The target is subunit F of a bacterial V-type ATP synthase.

Target sequence: MHHKIAIIGPKDAVLGFKALGLEAHSALDKDQAIETLQKLAKKTIGEEGFEKPAYAIIFIVEDLAMQIPADDYKKVSAAVMPAIVPIPGPKGTTGFGLKRISKIVEQAVGSDILGDK

Starting antibody Fv, numbered sequentially along each chain: VH: QVQLQESGPGLVKPSETLSLTCTVSGGSSIRDIVDWGWIRQPPGKGLEWIGSITFVGVTYYNPSLKSRVTISVDTSKNQFSLKMNSMTAADTAVYYCARDPGLSGGFPVFRFPPYFAYWGQGTLVTVSS VL: QSALTQPPSVSGAPGQRVAISCTGSSANIGAGNDVHWYQQLPRTAPKLLIYGNDKRPSGVPDRFSGSQSGTSASLVITGLQPEDEADYFCQSFDNSLEALVFGTGTKVTVL

In silico complex, binder last:
């Protein structure tokens, strides 16, 4: 089973991740981010009665995630999958921080990371 | 409450391999979207980061120790482990396992540099003949 | 030689202010790498006190504050309490060593 990985954030922050195989979704504010998270978290694949989440991980740029009220964040992150993972945007980290994020994203794309057996 | 507990031998002979295990409990799982780390502290001295492993299995090692260190995960036992080869008297220290804060309380995951919010109690490892 | 240097000790009377420096370089703090702080009470594990230069985890009193400028960071304890007597460590990442690094540690003594 091959789940997708998405990233949500401002266009400039997310565009570069498409080259890594992530599905990029632009969001400029918390309302767009919450709407997008809800839409992606509900999306499923497979046959009726045996549906699985379409996404294993949804990354969200940290500055945007911090704007989401705690109750709204809790609702969209309630399920084990997809995992909703804030990451720093390009302005929010150093070169080694970006390298670390890229390595984690690359490993996530190439592996069955959330315990699919 | 997240709980981490180190286990393993308190005494290791020179040139032998140290094997330590950290057991994770208290509502935390080795599958949580967090970083897991090993840090040591020689008696009366400062802290030294040994290495870390991410929830996706990417390992990061202190380059000064990298040639003799392996960190691994056993999901069936909710544990992660440290192996350190070729132990010497200079490796005598309290060894801690640790975890980053994770998503609890809205903390960002993968913040750089990583930091550790949960620590085990530590286990003293003495290297002596 | 340690990448992050701290004074070996500082002291103050109850109610006073103490400051602990963490001196780094262009390879760590000066490269824009955040600084975190830990409190270690005698014979216990370290406890996260400050993260991201200046942020307090829930449960850490507001008399603890952190700051960063240039290649250095500082932890300030105002209204010093007897229970603040402990060792304090800063932590960052050093780009040249490619490692998480801890400061040399500072013992705070309450007089």
């Amino acid at each position: 089973m091959h789940h997708k990985i998405a990233i949500i954030g401002p266009k400039d922050a997310v565009l570069g991740f498409k080259a890594l195989g992530l599905e990029a979704h632009s969001a400029l504010d918390k309302d767009q981010a919450i709407e997008t998270l809800q839409k992606l978290a509900k999306k499923t694949i497979g046959e009726e009665g045996f549906e699985k989440p379409a996404y294993a991980i949804i990354f969200i740029v940290e500055d945007l995630a911090m704007q989401i009220p705690a109750d709204d964040y809790k609702k969209v992150s309630a399920a084990v999958m997809p995992a909703i993972v804030p990451i720093p945007g390009p302005k929010g980290t150093t070169g080694f921080g970006l390298k670390r994020i890229s390595k984690i994203v690359e490993q996530a794309v190439g592996s069955d990371i959330l315990g699919d057996k | 409450q997240v709980q981490l507990q180190e286990s393993g031998p308190g005494l290791v002979k020179p040139s032998e391999t140290l094997s330590l295990t950290c057991t994770v409990s208290g509502g935390s799982s080795i599958r949580d979207i967090v970083d897991w780390g090993w840090i040591r502290q020689p008696p009366g001295k400062g802290l030294e980061w040994i290495g870390s492993i991410t929830f996706v299995g990417v390992t990061y090692y202190n380059p000064s120790l990298k040639s003799r260190v392996t960190i691994s995960v056993d999901t069936s036992k909710n544990q992660f482990s440290l192996k350190m080869n070729s132990m010497t008297a200079a490796d005598t220290a309290v060894y801690y396992c640790a975890r980053d804060p994770g998503l609890s309380g809205g903390f960002p995951v993968f913040r750089f540099p990583p930091y550790f919010a949960y620590w085990g109690q530590g286990t003293l490892v003495t290297v002596s003949s | 030689q340690s990448a992050l240097t701290q004074p070996p000790s500082v002291s103050g009377a109850p109610g006073q202010r103490v400051a602990i420096s963490c001196t780094g370089s262009s390879a760590n703090i000066g490269a824009g790498n955040d600084v975190h702080w830990y409190q270690q009470l005698p014979r216990t594990a370290p406890k996260l006190l400050i993260y991201g230069n200046d942020k307090r985890p829930s449960g850490v009193p507001d008399r603890f504050s952190g700051s960063q400028s240039g290649t250095s960071a500082s932890l300030v304890i105002t209204g010093l309490q007897p229970e603040d007597e402990a060792d304090y460590f800063c932590q960052s990442f050093d780009n040249s060593l490619e490692a998480l690094v801890f400061g040399t540690g500072t013992k705070v003594t309450v007089l």

Every structure and binding outcome described here comes from computation rather than measurement.

The first step pairs heavy V58A with heavy Y60N, and predicted binding is far weaker than for the starting design. In CDR-H2, Val58 originally rests against the target's helical residues Lys103 and Gln107, and Tyr60 against Arg100 and Lys103. The variant has no reliable pose. Both replacements are smaller and plausibly leave these long side chains uncovered, though their effects cannot be separated. The starting design remains the working design.

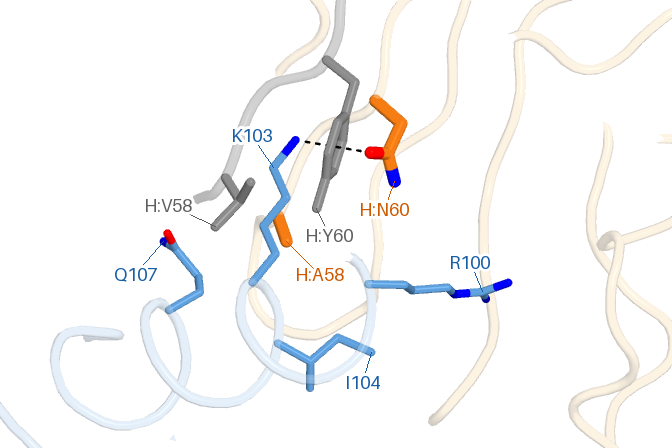
Heavy V58A and Y60N near Arg100, Lys103, Ile104 and Gln107, with old side chains gray, new ones orange and target residues blue. The close-ups each come from a single predicted structure, whose polar contacts are dashed; the text counts only contacts that most of the models share.

Combining heavy I33V with heavy V58A yields a binder predicted to grip the target less firmly than the working design. Ile33, in CDR-H1, normally meets the target's strand residues Ala83 and Val85. Both substitutions trim nonpolar surface, which may loosen the fit at strand and helix, but the modelled complex is too uncertain to show where. Neither is kept.

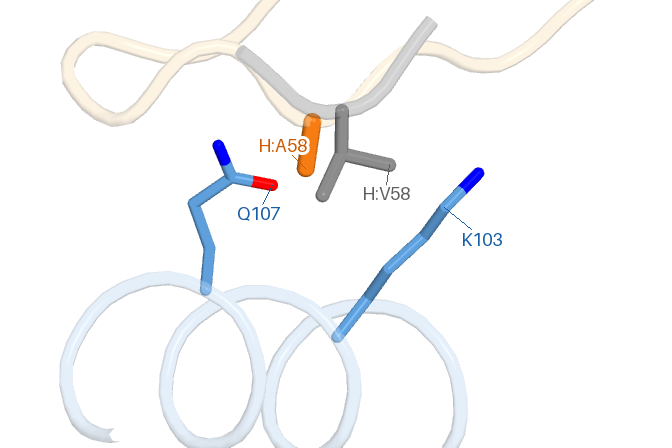
Heavy V58A beside target Lys103 and Gln107.

Against the working design, the heavy V56I variant is predicted to be a much weaker binder. Val56 of CDR-H2 nestles among the target's Ile104, Gln107, Ala108 and Ile113. Isoleucine adds just one carbon, yet no convincing pose emerges, suggesting little spare room here. Valine stays.

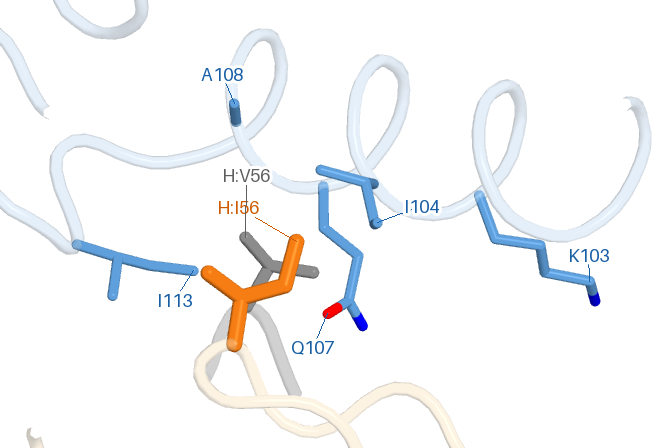
Heavy V56I among target Lys103, Ile104, Gln107, Ala108 and Ile113.

Applied together, heavy F110P and F112L are predicted to be highly detrimental. In CDR-H3, Phe110 lies against the target's Val85, Arg100 and Ile104 and hydrogen-bonds to Arg100 through its backbone, while Phe112 covers Phe96, Gly97 and Arg100. The variant cannot be placed with confidence. Losing both rings, or constraining the loop with proline, could explain that, and the pair is dropped.

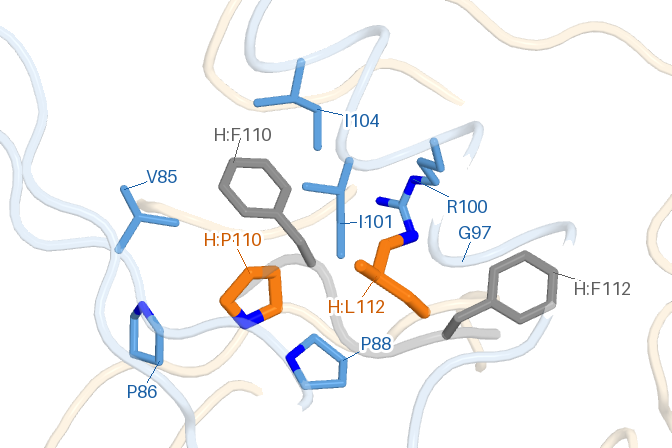
Heavy F110P and F112L near target Val85, Pro86, Gly97, Arg100, Ile101 and Ile104.

With heavy D35N, computed binding is far weaker than the working design's. Asp35 of CDR-H1 forms a salt bridge with target Arg100. Asparagine has a similar shape but no charge, and the variant finds no dependable pose. This design therefore seems to need a negative charge beside Arg100, and Asp35 stays.

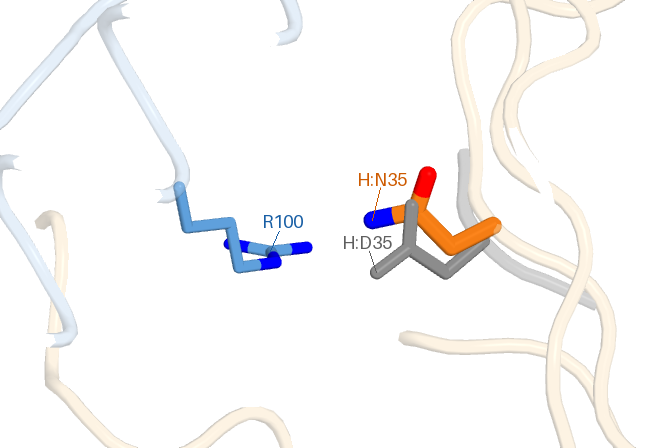
Heavy D35N beside target Arg100, overlaid on the earlier design's pose.

Heavy R111Y with light N95W yields a binder expected to hold the target much less firmly than the working design. Heavy Arg111, in CDR-H3, makes a salt bridge with target Glu62, and light Asn95, in CDR-L3, touches target Phe96. Bulky aromatics might crowd either site, and tyrosine forfeits the charge pair, but without a trustworthy pose the cause is unresolved. Both are discarded.

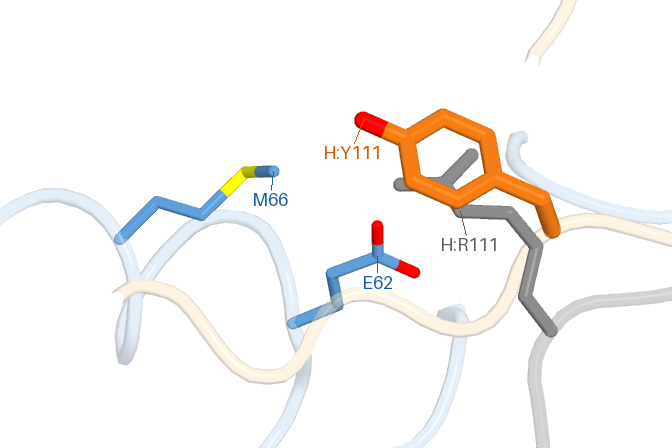
Heavy R111Y near target Glu62 and Met66, overlaid on the earlier design's pose.

The variant carrying heavy V58L and F112P is predicted to bind far more weakly than the working design. Leucine changes the shape presented to target Lys103 and Gln107, while proline removes the ring over Phe96, Gly97 and Arg100 and restricts the CDR-H3 backbone. Either could account for the poorly defined complex, and neither is retained.

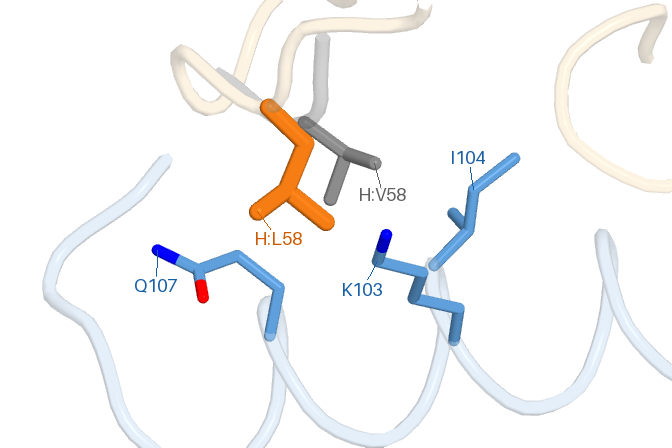
Heavy V58L near target Lys103, Ile104 and Gln107, overlaid on the earlier design's pose.

On its own, heavy R111S is predicted to be detrimental to binding. Serine cannot reproduce arginine's salt bridge with target Glu62, and the resulting pose is uncertain. In this design it apparently offers nothing to make up for that loss, so the working design is unchanged.

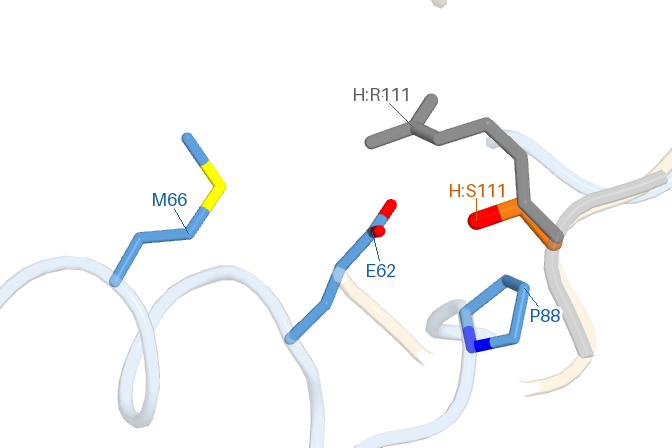
Heavy R111S near target Glu62, Met66 and Pro88.

Heavy T54D with heavy G57R gives stronger predicted binding than the working design. Within CDR-H2, Thr54 rests on target Ile104, whereas Asp54 only grazes Ile104 and Arg100. Gly57 has no lasting contact, but Arg57 reaches Ile113 in a target loop. Heavy Phe112 also gains Ile101, while heavy Val56, Tyr60 and Pro114 lose their packing against Ala108, Lys103 and Arg100, respectively. Extra negative charge near Arg100 and arginine's reach may each help, though neither is tested alone. Both enter the working design.

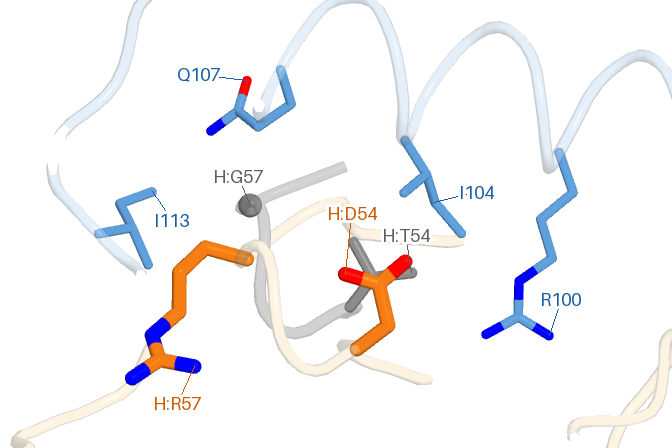
Heavy T54D and G57R with target Arg100, Ile104, Gln107 and Ile113.

Heavy Y60H with light F93L yields a binder modelled to grip the target far less firmly than the new working design. Heavy Tyr60 lies along target Arg100, and light Phe93, in CDR-L3, meets target Phe96. Histidine is smaller and more polar than tyrosine, and leucine lacks a ring, so both contacts may suffer. No reliable pose is available to check this, and the pair is set aside.

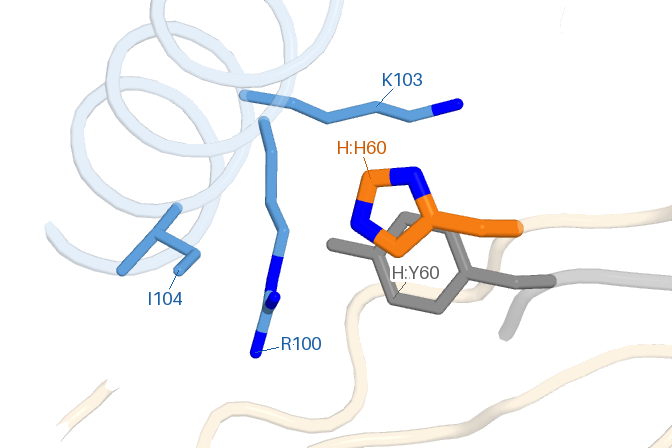
Heavy Y60H near target Arg100, Lys103 and Ile104.

Tried in the present working design, heavy D35N is predicted to make an equally good binder. The salt bridge to target Arg100 becomes a hydrogen bond. Light Asn95 and Glu98 pick up contact with Phe96, while heavy Phe112 loses its packing on Arg100 and Ile101. The same substitution was very costly earlier, so Asp54 may now supply the charge that Arg100 seems to need. With no gain, Asp35 stays.

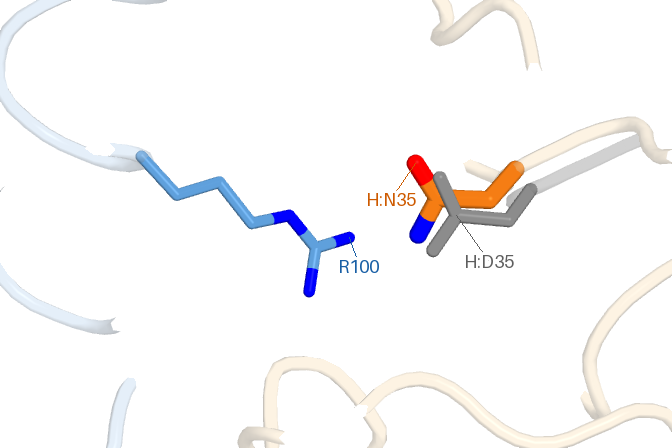
Heavy D35N beside target Arg100.

Together, heavy Y60E and F112H are predicted to harm binding. Tyr60 sits against target Arg100, and Phe112 against Ile87, Gly97, Arg100 and Ile101. Glutamate could in principle pair with arginine, but it gives up a ring, and histidine brings polarity into largely nonpolar surroundings. The variant's placement is too doubtful to tell these effects apart, and neither substitution is adopted.

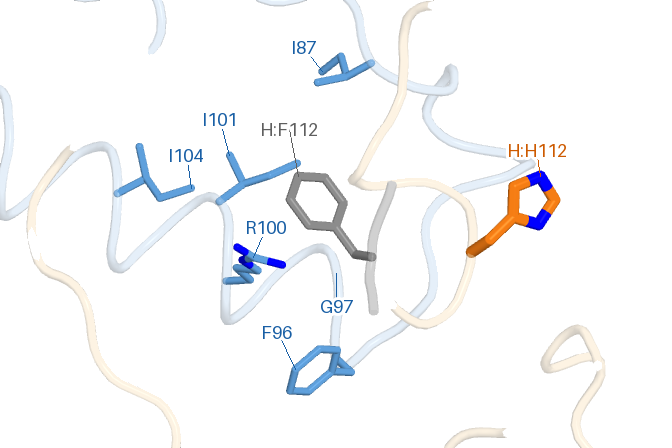
Heavy F112H near target Ile87, Phe96, Gly97, Arg100 and Ile101, overlaid on the earlier design's pose.

With heavy P113R, predicted binding is stronger than the working design's. Pro113 of CDR-H3 has no steady contact, whereas arginine hydrogen-bonds to the backbone of Thr94 in a target loop. Elsewhere, heavy Phe107 gains packing against Met66, the backbone of heavy Phe112 hydrogen-bonds to Arg100, and light Glu98 forms a salt bridge with Lys99. Removing proline may let the loop settle more closely, besides supplying a long hydrogen-bond donor. Arg113 is carried forward.

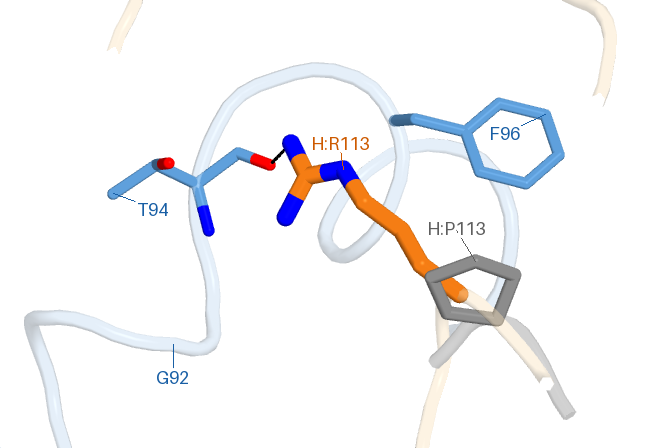
Heavy P113R near target Gly92, Thr94 and Phe96.

Heavy T59V yields a binder expected to grip the target about as firmly as the working design. Although its CDR-H2 neighbours are at the interface, neither threonine nor the similarly shaped valine makes sustained contact with the target, which fits the neutral result. Thr59 stays.

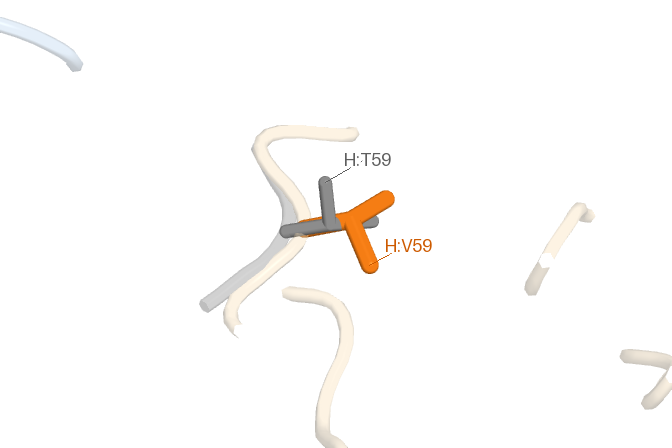
Heavy T59V, with no target residue close enough to draw.

Versus the working design, the heavy R111N variant is predicted to be the stronger binder. The salt bridge with target Glu62 disappears, and Asn111 instead hydrogen-bonds to Arg100 through its backbone. Heavy Phe55 gains contact with Ile104, while heavy Val56 loses Leu114. Serine did poorly here in an earlier design, so simply removing arginine may not be enough. Asparagine may favor a useful loop shape, or the intervening substitutions may have made the bridge dispensable. Asn111 joins the working design.

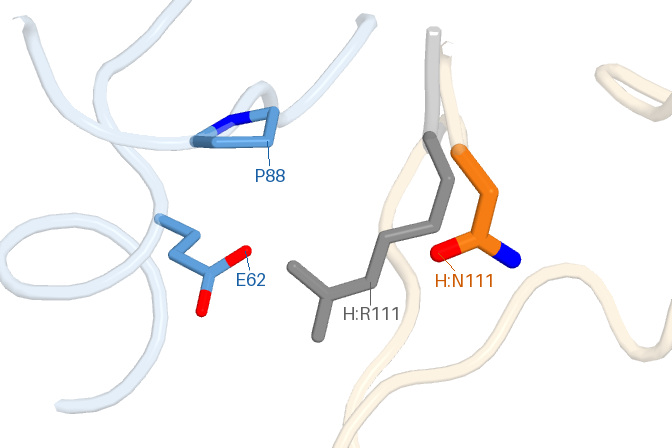
Heavy R111N near target Glu62 and Pro88.

Applied to this binder, heavy P114V is predicted to be strongly detrimental. Pro114 only brushes target Arg100, while valine packs against Phe96, and heavy Val56 gains Ile113. Further back along CDR-H3, however, Phe107 loses Met66, and Val109 trades Glu62 and Ile87 for Pro86. These shifts suggest that Pro114 matters by holding the loop in shape, and it is retained.

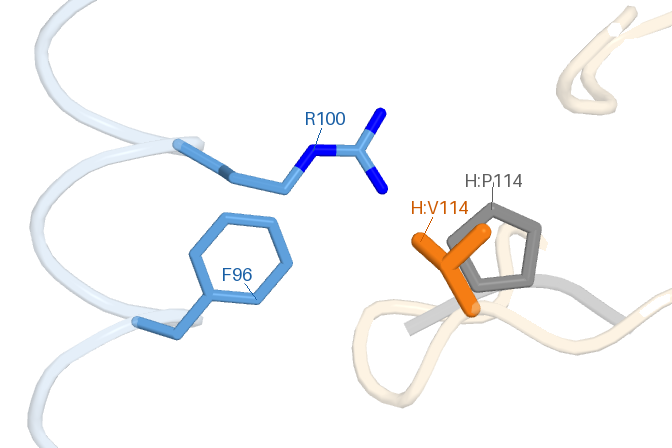
Heavy P114V beside target Phe96 and Arg100.

Heavy Y60Q with heavy F107I leaves computed binding far weaker than the working design's. Gln60 still touches target Phe96 and Arg100 but lacks tyrosine's hydrogen bond to Arg100. Phe107 spans the target's Ala65, Met66, Tyr73 and Pro86, whereas isoleucine reaches only Met66 and Tyr73. In CDR-H2, Phe55 loses Ile104 and Val56 loses its packing and backbone hydrogen bond with Gln107, although Val56 gains Leu114 and Val58 gains Ile104. Either missing ring could be responsible, and neither substitution is kept.

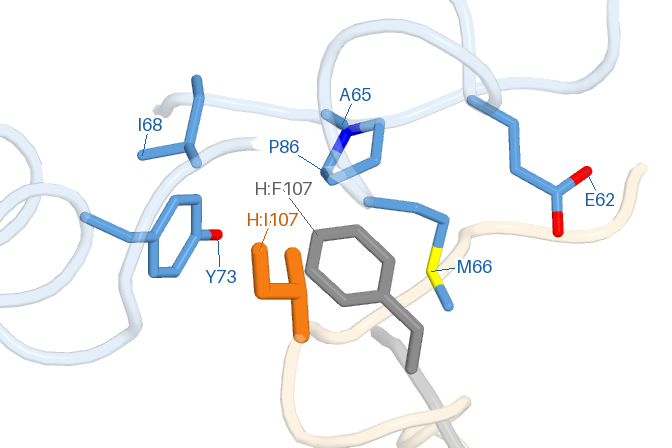
Heavy F107I near target Glu62, Ala65, Met66, Ile68, Tyr73 and Pro86.

The best design overall carries heavy T54D, G57R, R111N and P113R, with the light chain unchanged. It has a confidently modelled interface and is predicted to bind far better than the starting design.

Final sequence: VH: QVQLQESGPGLVKPSETLSLTCTVSGGSSIRDIVDWGWIRQPPGKGLEWIGSIDFVRVTYYNPSLKSRVTISVDTSKNQFSLKMNSMTAADTAVYYCARDPGLSGGFPVFNFRPYFAYWGQGTLVTVSS VL: QSALTQPPSVSGAPGQRVAISCTGSSANIGAGNDVHWYQQLPRTAPKLLIYGNDKRPSGVPDRFSGSQSGTSASLVITGLQPEDEADYFCQSFDNSLEALVFGTGTKVTVL

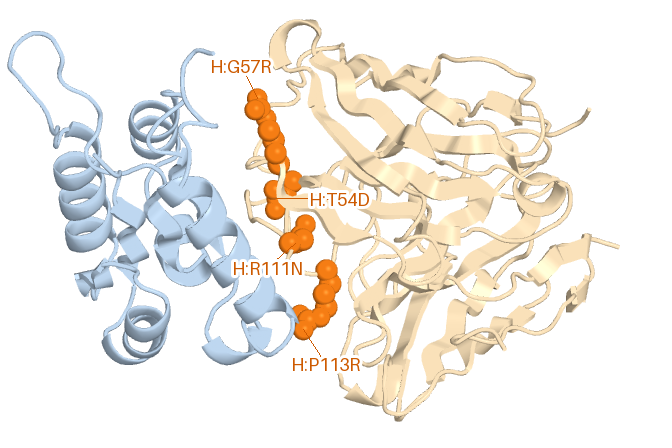
The final complex, with the target pale blue, the binder pale orange and side chains that differ from the start as orange spheres.

The predictions favor a binder organized around target Arg100. In the final model, heavy Asp35 and Asp54 form salt bridges with it, heavy Tyr60 packs against it and hydrogen-bonds to it, and the backbone at heavy 111 and 112 adds further hydrogen bonds. Keeping an acidic side chain nearby appears important, while the salt bridge to Glu62 can be given up with asparagine at heavy 111.

Around that center, the models favor aromatic rings on nonpolar surfaces: heavy Phe55 and Phe110 over target Val85 and Ile104, heavy Phe112 against Ile87, Gly97 and Ile101, heavy Phe107 over Met66 and Tyr73, and light Phe93 against Phe96. Compact valines at heavy 56 and 58 suit the helix around Gln107. At the edges, long side chains extend the contact, with heavy Arg57 reaching Ile113, heavy Arg113 bonding to the Thr94 backbone and light Glu98 pairing with Lys99.

The predictions argue against enlarging heavy Val56 or replacing heavy Pro114 with valine, and against leaving Arg100 without an acidic partner. They also disfavor every variant that replaces an interface aromatic or heavy Val58, although those substitutions all came in pairs, so their individual costs remain uncertain.